Scientist: How does a small protein grip a surface where strand backbone, acidic side chains and nonpolar patches lie side by side? The target is a carboxypeptidase regulatory-like domain-containing protein from Chitinibacteraceae, possibly one domain of it.

Target sequence: MSKRKQILAGSLLALSLLGTHAWADDMATMQPQTTANGAEYVSGGVGDEEMSQLKSVEKDYNMRLLFTGRDGEYQSGVKVQVTDAKGNVALDTTTSGPYLLAKLPAGRYKVNAQLDDNAQTRTTVVNERGAKEVHFTW

Starting minibinder, 74 residues: GRPEREVDQLVIRIRTPGKRERIIAISYEELTVEVTEDEVLFTVRYPSGEWRDFRFRKGPDRTIEYKTQRVKVQ

The predicted pose of the binder on its target:
Amino acid sequence: MSKRKQILAGSLLALSLLGTHAWADDMATMQPQTTANGAEYVSGGVGDEEMSQLKSVEKDYNMRLLFTGRDGEYQSGVKVQVTDAKGNVALDTTTSGPYLLAKLPAGRYKVNAQLDDNAQTRTTVVNERGAKEVHFTW
Amino acid sequence: GRPEREVDQLVIRIRTPGKRERIIAISYEELTVEVTEDEVLFTVRYPSGEWRDFRFRKGPDRTIEYKTQRVKVQ
Repeated sequence: MSKRKQILAGSLLALSLLGTHAWADDMATMQPQTTANGAEYVSGGVGDEEMSQLKSVEKDYNMRLLFTGRDGEYQSGVKVQVTDAKGNVALDTTTSGPYLLAKLPAGRYKVNAQLDDNAQTRTTVVNERGAKEVHFTW
Repeated sequence: GRPEREVDQLVIRIRTPGKRERIIAISYEELTVEVTEDEVLFTVRYPSGEWRDFRFRKGPDRTIEYKTQRVKVQ
């Protein structure tokens, strides 16, 4: 009777995949992450739910980056490397939305942002609280 | 301040195996999508009234997906 059990299991797996995919897409949310060095960050901002979530947590972060094309279109898939004044990498991630928020120790940082083959580097100062938005445009 | 309003937003997803997906989101007043075997062409009119084309080539391992949604603007 082993063939009968295998057939039933296969059918249930197919239904589970379809249900999980549909609900996950409808309920997509940003998830804060932590680097190995303890820096907290989150990326998102596509659609009203993600924008509302960013607004609700933005005071907890002291670095705020925005990534757009030259006509204001939101961009993601930006490779971001943030290095501190000593040259240590504080954050290295690829964005999932047009915003990247990070909580870093106060100080001076270099932010390298690469979209496709085009990279930009900006120096910015991070304060203990509050974040000025740094806008990268390609 | 300004009252909130809603606009249509085009969201484009570009997937390449082994790489994180790229998302492009564009607010528009008008949208036309032309799909062939080799490419996807989005023609949009911005809320400013200006027109722009976004053209993406398809490849063996590169897919272009899109959706539209309504979003609030400030």

Colleague: Binder strand 2 makes backbone hydrogen bonds with target Tyr74 and Ser76, while nearby arginines pair with target carboxylates. Every structure here, like every gain, loss or tie, is a computed estimate rather than a measurement.

Scientist: Call the best binder so far the parent, and build each variant on it. What about Arg70Lys, where the binder's strand 6 arginine only grazes target Asp48?

Colleague: It ranks about level, so the parent stays. Lysine also grazes Asp48, and a shifted pose brings binder Glu65 against target His21. Such marginal contact probably suits either cation.

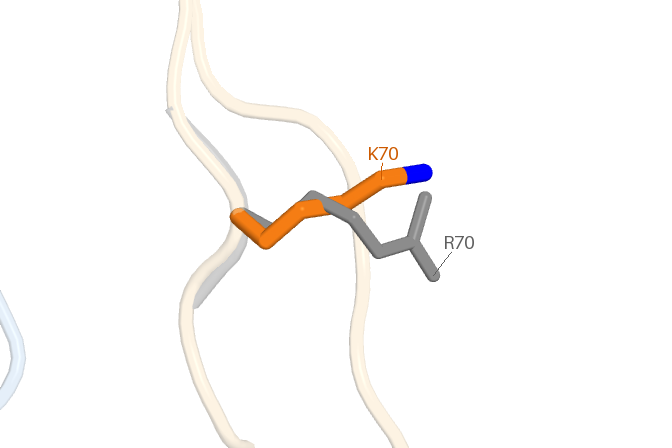
Arg70Lys, with the old side chain gray and the new orange; target residues, blue in close-ups, are too distant to appear here. Throughout, dashed lines are the polar contacts of just the one model drawn; a bond that most other predictions lack is treated as absent in the text.

Scientist: Binder Ile24, in strand 2, rests against target Glu73 and Gln75. What does Ile24Val do?

Colleague: Predicted binding is weaker. The variant cannot be placed reliably, but valine, a carbon smaller, may cover those side chains less well.

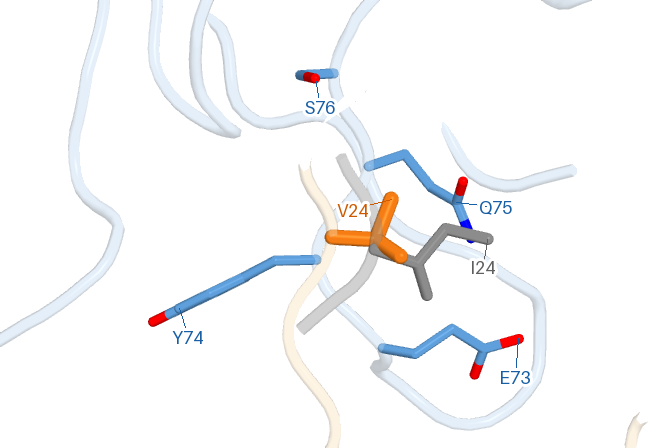
Ile24Val overlaid on the parent's pose, beside target Glu73, Tyr74, Gln75 and Ser76.

Scientist: And Arg22Glu? That strand 2 arginine hydrogen-bonds to target Gln75, lies against Leu115 and forms a salt bridge with Asp116.

Colleague: It ranks lower, with no dependable pose. Reversing the charge probably turns attraction to Asp116 into repulsion.

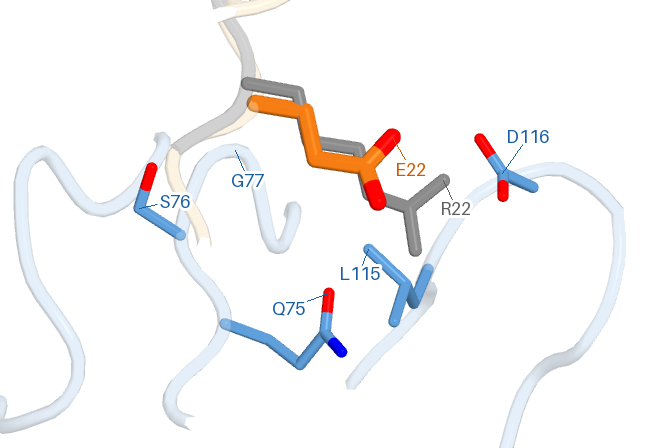
Arg22Glu overlaid on the parent's pose, near target Gln75, Leu115 and Asp116.

Scientist: Between those positions, binder Ile23 touches target Ser76 and hydrogen-bonds to it through the backbone. How does Ile23Val fare?

Colleague: It is a predicted loss, and the placement is uncertain. Valine offers the same backbone groups, so the side chain's fit seems to matter too.

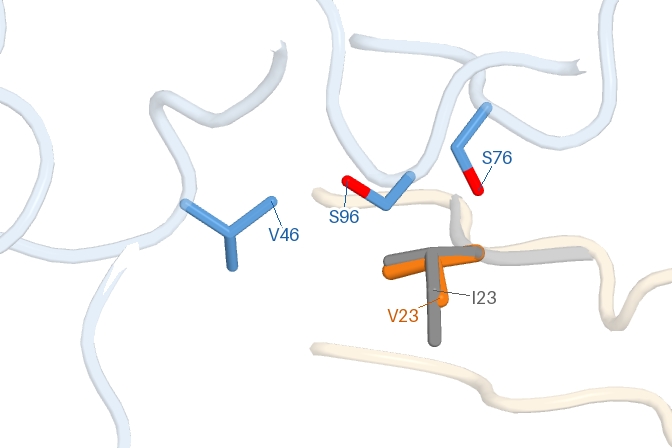
Ile23Val overlaid on the parent's pose, near target Val46, Ser76 and Ser96.

Scientist: What about Ile23Met at that same contact with target Ser76?

Colleague: That variant is less likely to bind, by the model, and its pose is unresolved. Methionine is nonpolar but long and flexible, suggesting that hydrophobicity alone is insufficient.

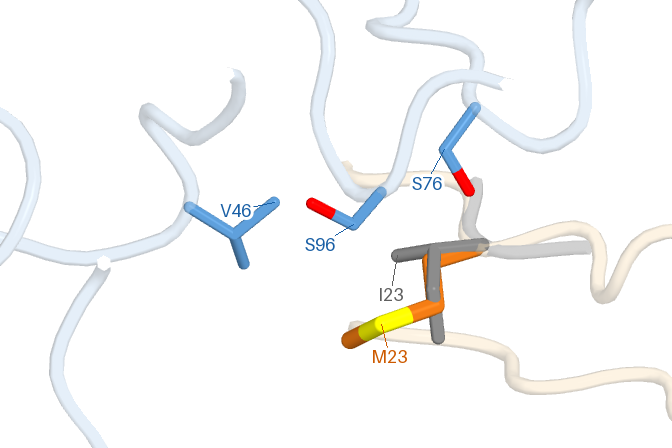
Ile23Met overlaid on the parent's pose, near target Val46, Ser76 and Ser96.

Scientist: Binder Glu21, in a loop, just brushes target Ser76 and Gly77. What happens with Glu21Gly?

Colleague: A large predicted loss, with no trustworthy pose. Those faint contacts do not explain it; glycine may loosen the loop leading into strand 2.

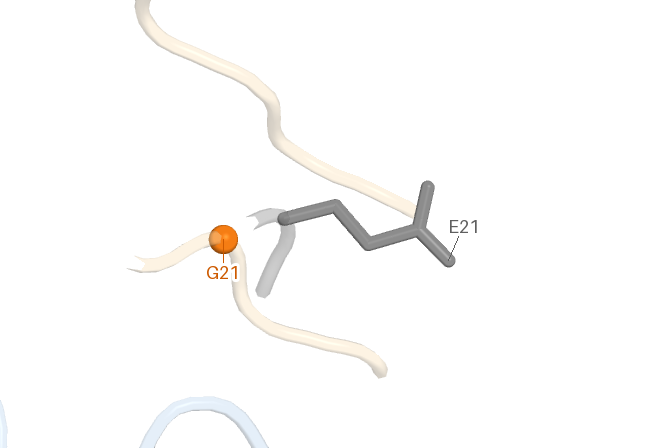
Glu21Gly overlaid on the parent's pose, with no target residue near enough to draw.

Scientist: Consider Gln9Asp + Ile24Arg. Binder Gln9, in strand 1, skims target Val46, Gly47 and Tyr74, while binder Ile24 covers target Glu73 and Gln75.

Colleague: The pair ranks far lower and cannot be positioned with confidence. Partly burying new charges could be costly, but neither substitution can be singled out.

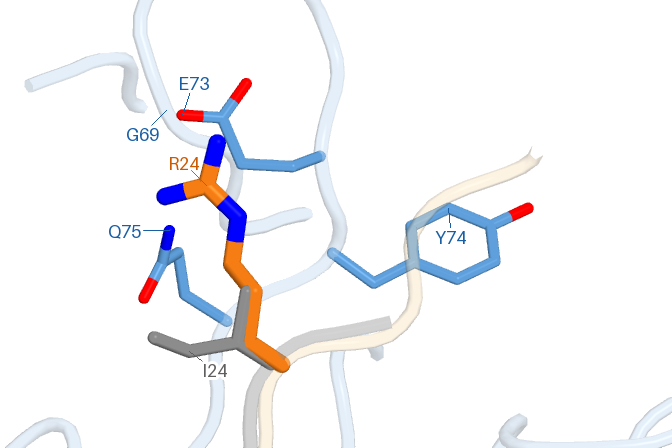
Ile24Arg overlaid on the parent's pose, near target Gly69, Glu73, Tyr74 and Gln75.

Scientist: In the binder's loop, Arg20 touches target Thr94 and hydrogen-bonds to its backbone. What of Arg20Pro?

Colleague: Predicted binding is stronger, and this becomes the parent. The pose shifts, with proline against target Lys79 and Thr94. Its ring may steady the loop enough to outweigh the lost hydrogen bond.

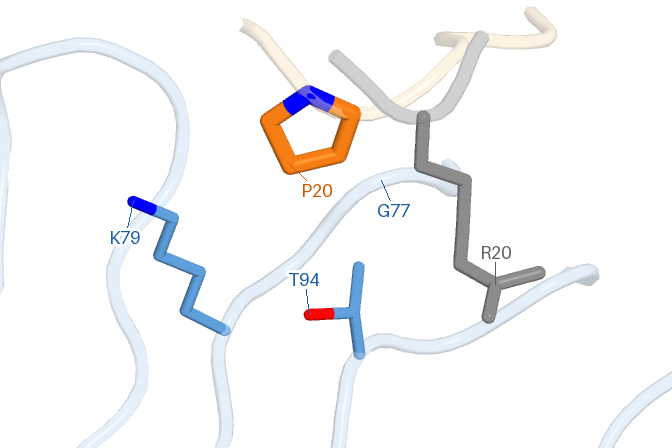
Arg20Pro with the old binder overlaid on the new pose, near target Gly77, Lys79 and Thr94.

Scientist: How about Thr32Tyr, in strand 3, where threonine makes only glancing contact with target Ile7?

Colleague: Predicted binding is much weaker, and no reliable pose emerges. The bulky ring might crowd the target or disturb the binder's sheet, but the contacts leave this open.

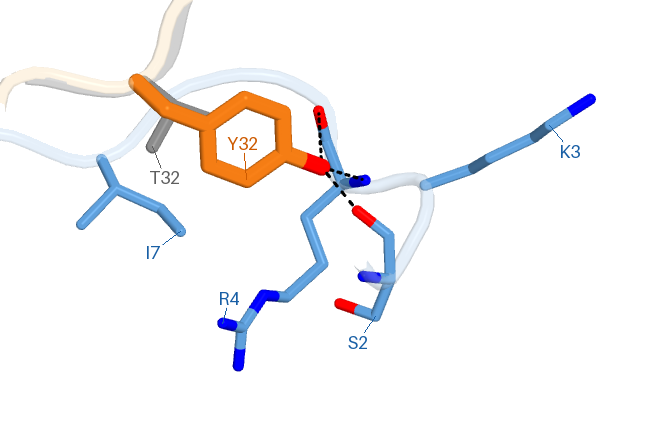
Thr32Tyr near target Ser2, Lys3, Arg4 and Ile7.

Scientist: Take Glu21Ser + Lys67Ser. The glutamate brushes target Ser76 and Gly77, and the strand 6 lysine lies against target Trp23.

Colleague: Together they give a large predicted loss. Binder Ser21 keeps its faint contacts, but Ser67 holds none steadily. The pose shifts, separating binder Arg13, Pro20 and Arg52 from their snug positions against target Trp23, Lys79 and Asp71, respectively. That widespread loosening may explain the result, whichever substitution causes it.

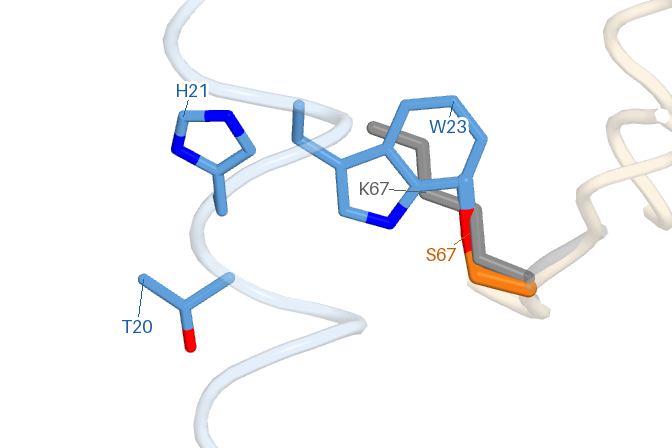
Lys67Ser near target Thr20, His21 and Trp23.

Scientist: And Ile23Ser + Val35Phe? The isoleucine's backbone bonds to target Ser76, and the strand 3 valine touches target Leu13.

Colleague: By the model, it is far less likely to bind, and its placement is unclear. A small polar residue could destabilize strand 2, or phenylalanine could be too bulky; this pair cannot distinguish them.

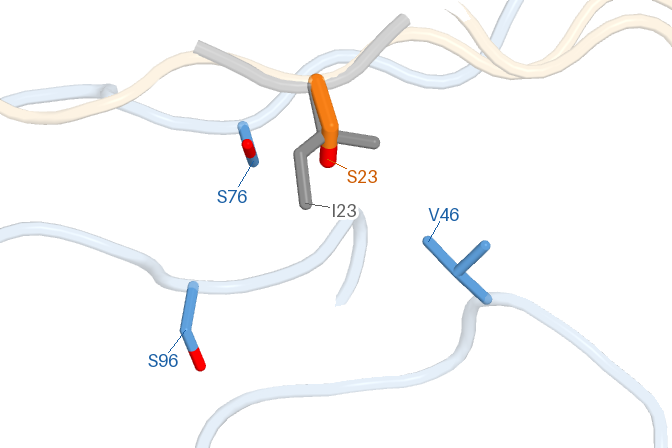
Ile23Ser overlaid on the parent's pose, near target Val46, Ser76 and Ser96.

Scientist: What about Arg22Lys + Glu34Ile? The arginine engages target Gln75, Leu115 and Asp116, while the strand 3 glutamate has no persistent target partner.

Colleague: It ranks lower. Lysine keeps only the Asp116 salt bridge, isoleucine finds no steady partner, and binder Glu65 loses contact with target Trp23. Arginine's broad guanidinium group may supply more than charge, though Glu34Ile could contribute to the loss.

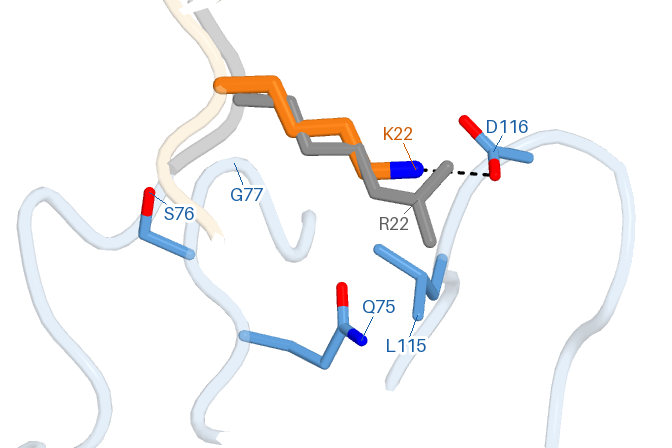
Arg22Lys near target Gln75, Leu115 and Asp116.

Scientist: Ile23Leu + Lys67Pro changes the residues meeting target Ser76 and Trp23, respectively. How does that compare?

Colleague: Predicted binding is weaker. Leucine retains the hydrogen bonds to Ser76, but proline makes no lasting contact. In the shifted pose, binder Val11, Arg13 and Glu65 also lose target Trp23. Proline lacks a backbone NH and might distort strand 6, though this pair alone cannot establish that.

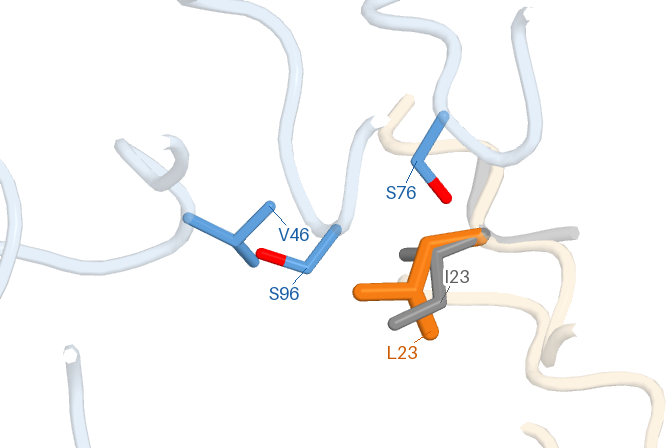
Ile23Leu in the paired variant, near target Val46, Ser76 and Ser96.

Scientist: What does Val35Asp do, given that valine's contact with target Leu13?

Colleague: The ranking is essentially unchanged, and the parent stays. Aspartate has no steady target contact, so touching Leu13 appears dispensable.

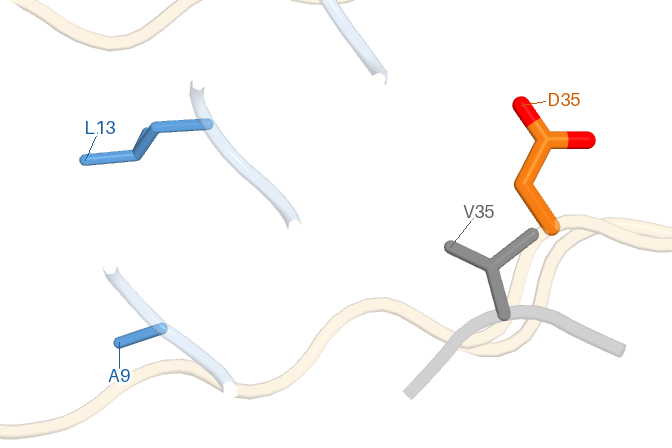
Val35Asp near target Ala9 and Leu13.

Scientist: And Ile23Leu alone, where the backbone pairs with target Ser76?

Colleague: A predicted gain, carried forward alongside Arg20Pro. The pose shifts, and leucine keeps the hydrogen bonds while reaching target Trp23. Branching farther from the backbone may give a fit that isoleucine, valine and unbranched methionine miss. This also points to Lys67Pro as the liability in the earlier pair.

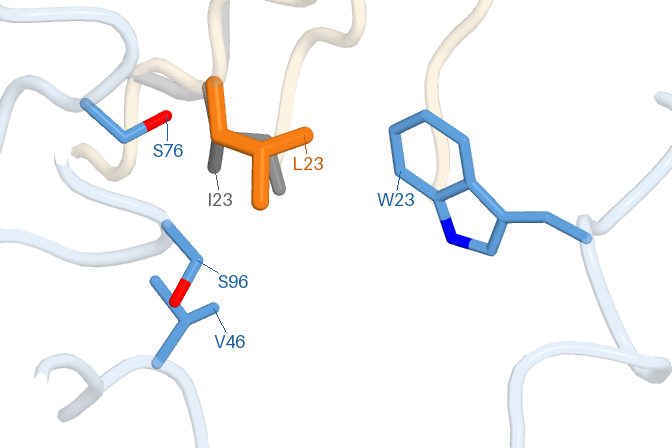
Ile23Leu near target Trp23, Val46, Ser76 and Ser96.

Scientist: Binder Ser27, in strand 2, has no consistent target contact. What about Ser27Phe?

Colleague: Predicted binding is about the same, so it is not kept. The ring meets target Tyr74, but that extra contact apparently adds little.

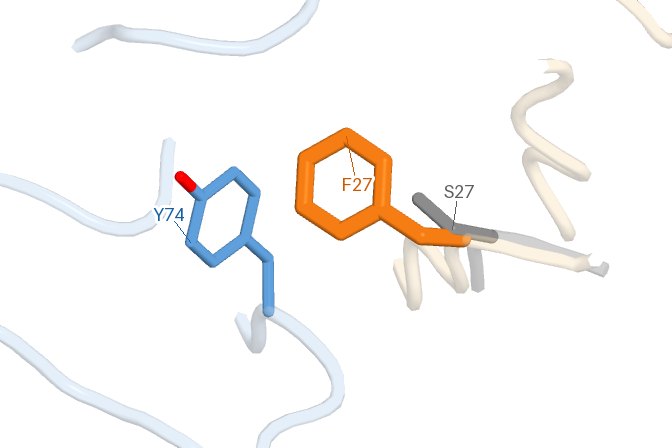
Ser27Phe beside target Tyr74.

Scientist: Consider Glu50Lys + Lys67Tyr. The strand 5 glutamate lacks a steady target partner, and the lysine touches target Trp23.

Colleague: This ranks higher and becomes the parent. With a shift in pose, binder Lys50 forms a salt bridge to target Asp71, and binder Tyr67 settles against target Ala24. Better charge matching and aromatic packing could both help, but their shares are unknown.

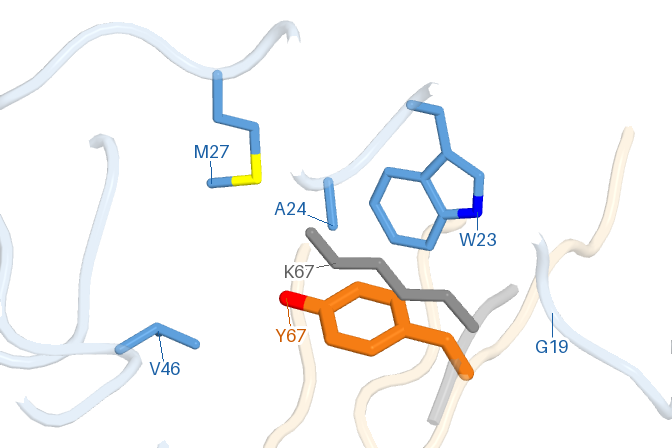
Lys67Tyr near target Gly19, Trp23, Ala24, Met27 and Val46.

Scientist: What about Glu37Phe + Tyr67Phe? The glutamate sits in a loop without stable target contact, and the tyrosine meets target Ala24.

Colleague: The result is a predicted loss. Binder Phe37 finds no regular partner, while Phe67 meets target Trp23 instead. The pose shifts, and target Glu73 gains a hydrogen bond from binder Tyr46 but loses contact with binder Ile24. The tyrosine hydroxyl may matter, or a nonpolar loop residue may be unfavorable; neither is isolated.

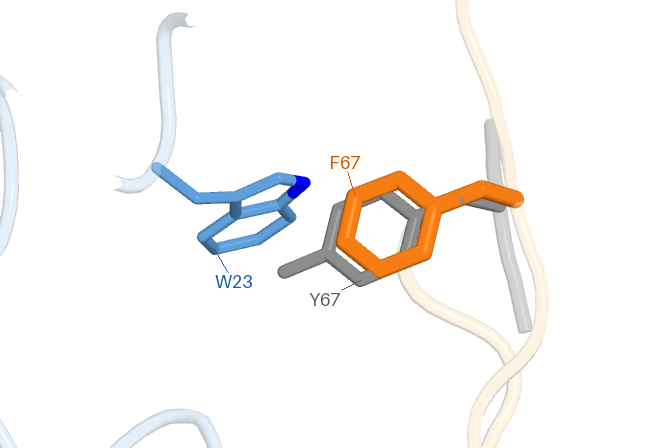
Tyr67Phe with the old binder overlaid on the new pose, beside target Trp23.

Scientist: Which design ranks highest overall?

Colleague: The one carrying Arg20Pro + Ile23Leu + Glu50Lys + Lys67Tyr. It ranks far higher than the start, and its interface is confidently predicted.

Its sequence: GRPEREVDQLVIRIRTPGKPERLIAISYEELTVEVTEDEVLFTVRYPSGKWRDFRFRKGPDRTIEYYTQRVKVQ

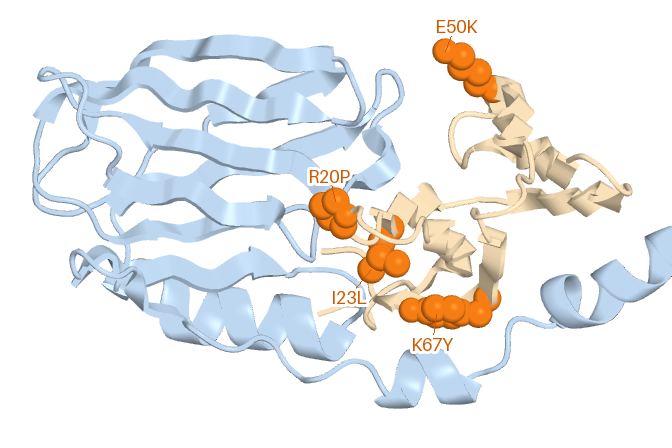
The final complex, with the target pale blue, the binder pale orange and side chains differing from the start as orange spheres.

Scientist: So what does this target want from a binder?

Colleague: The predictions favor a strand whose Leu23 and Ala25 pair through the backbone with target Ser76 and Tyr74. Its nonpolar side chains need particular shapes: leucine at binder position 23, touching target Met27 in the final complex, and isoleucine at 24, across target Glu73 and Gln75.

They also favor cations facing the target's acids, with binder Arg22 at target Asp116, binder Lys50 at target Asp71, and binder Arg52 at target Asp71 and Glu73. On the flanks, rigid binder Pro20 meets target Thr94, and aromatic binder Tyr67 meets target Ala24. Lys50 and Tyr67 are supported only as a pair, and Arg52 only by its modelled contacts.

In the binder, the predictions argue against glycine at 21, an acid at 22, valine or methionine at 23, valine at 24, tyrosine at 32 and proline at 67. They favor preserving the backbone pairing and matching shape and charge around it.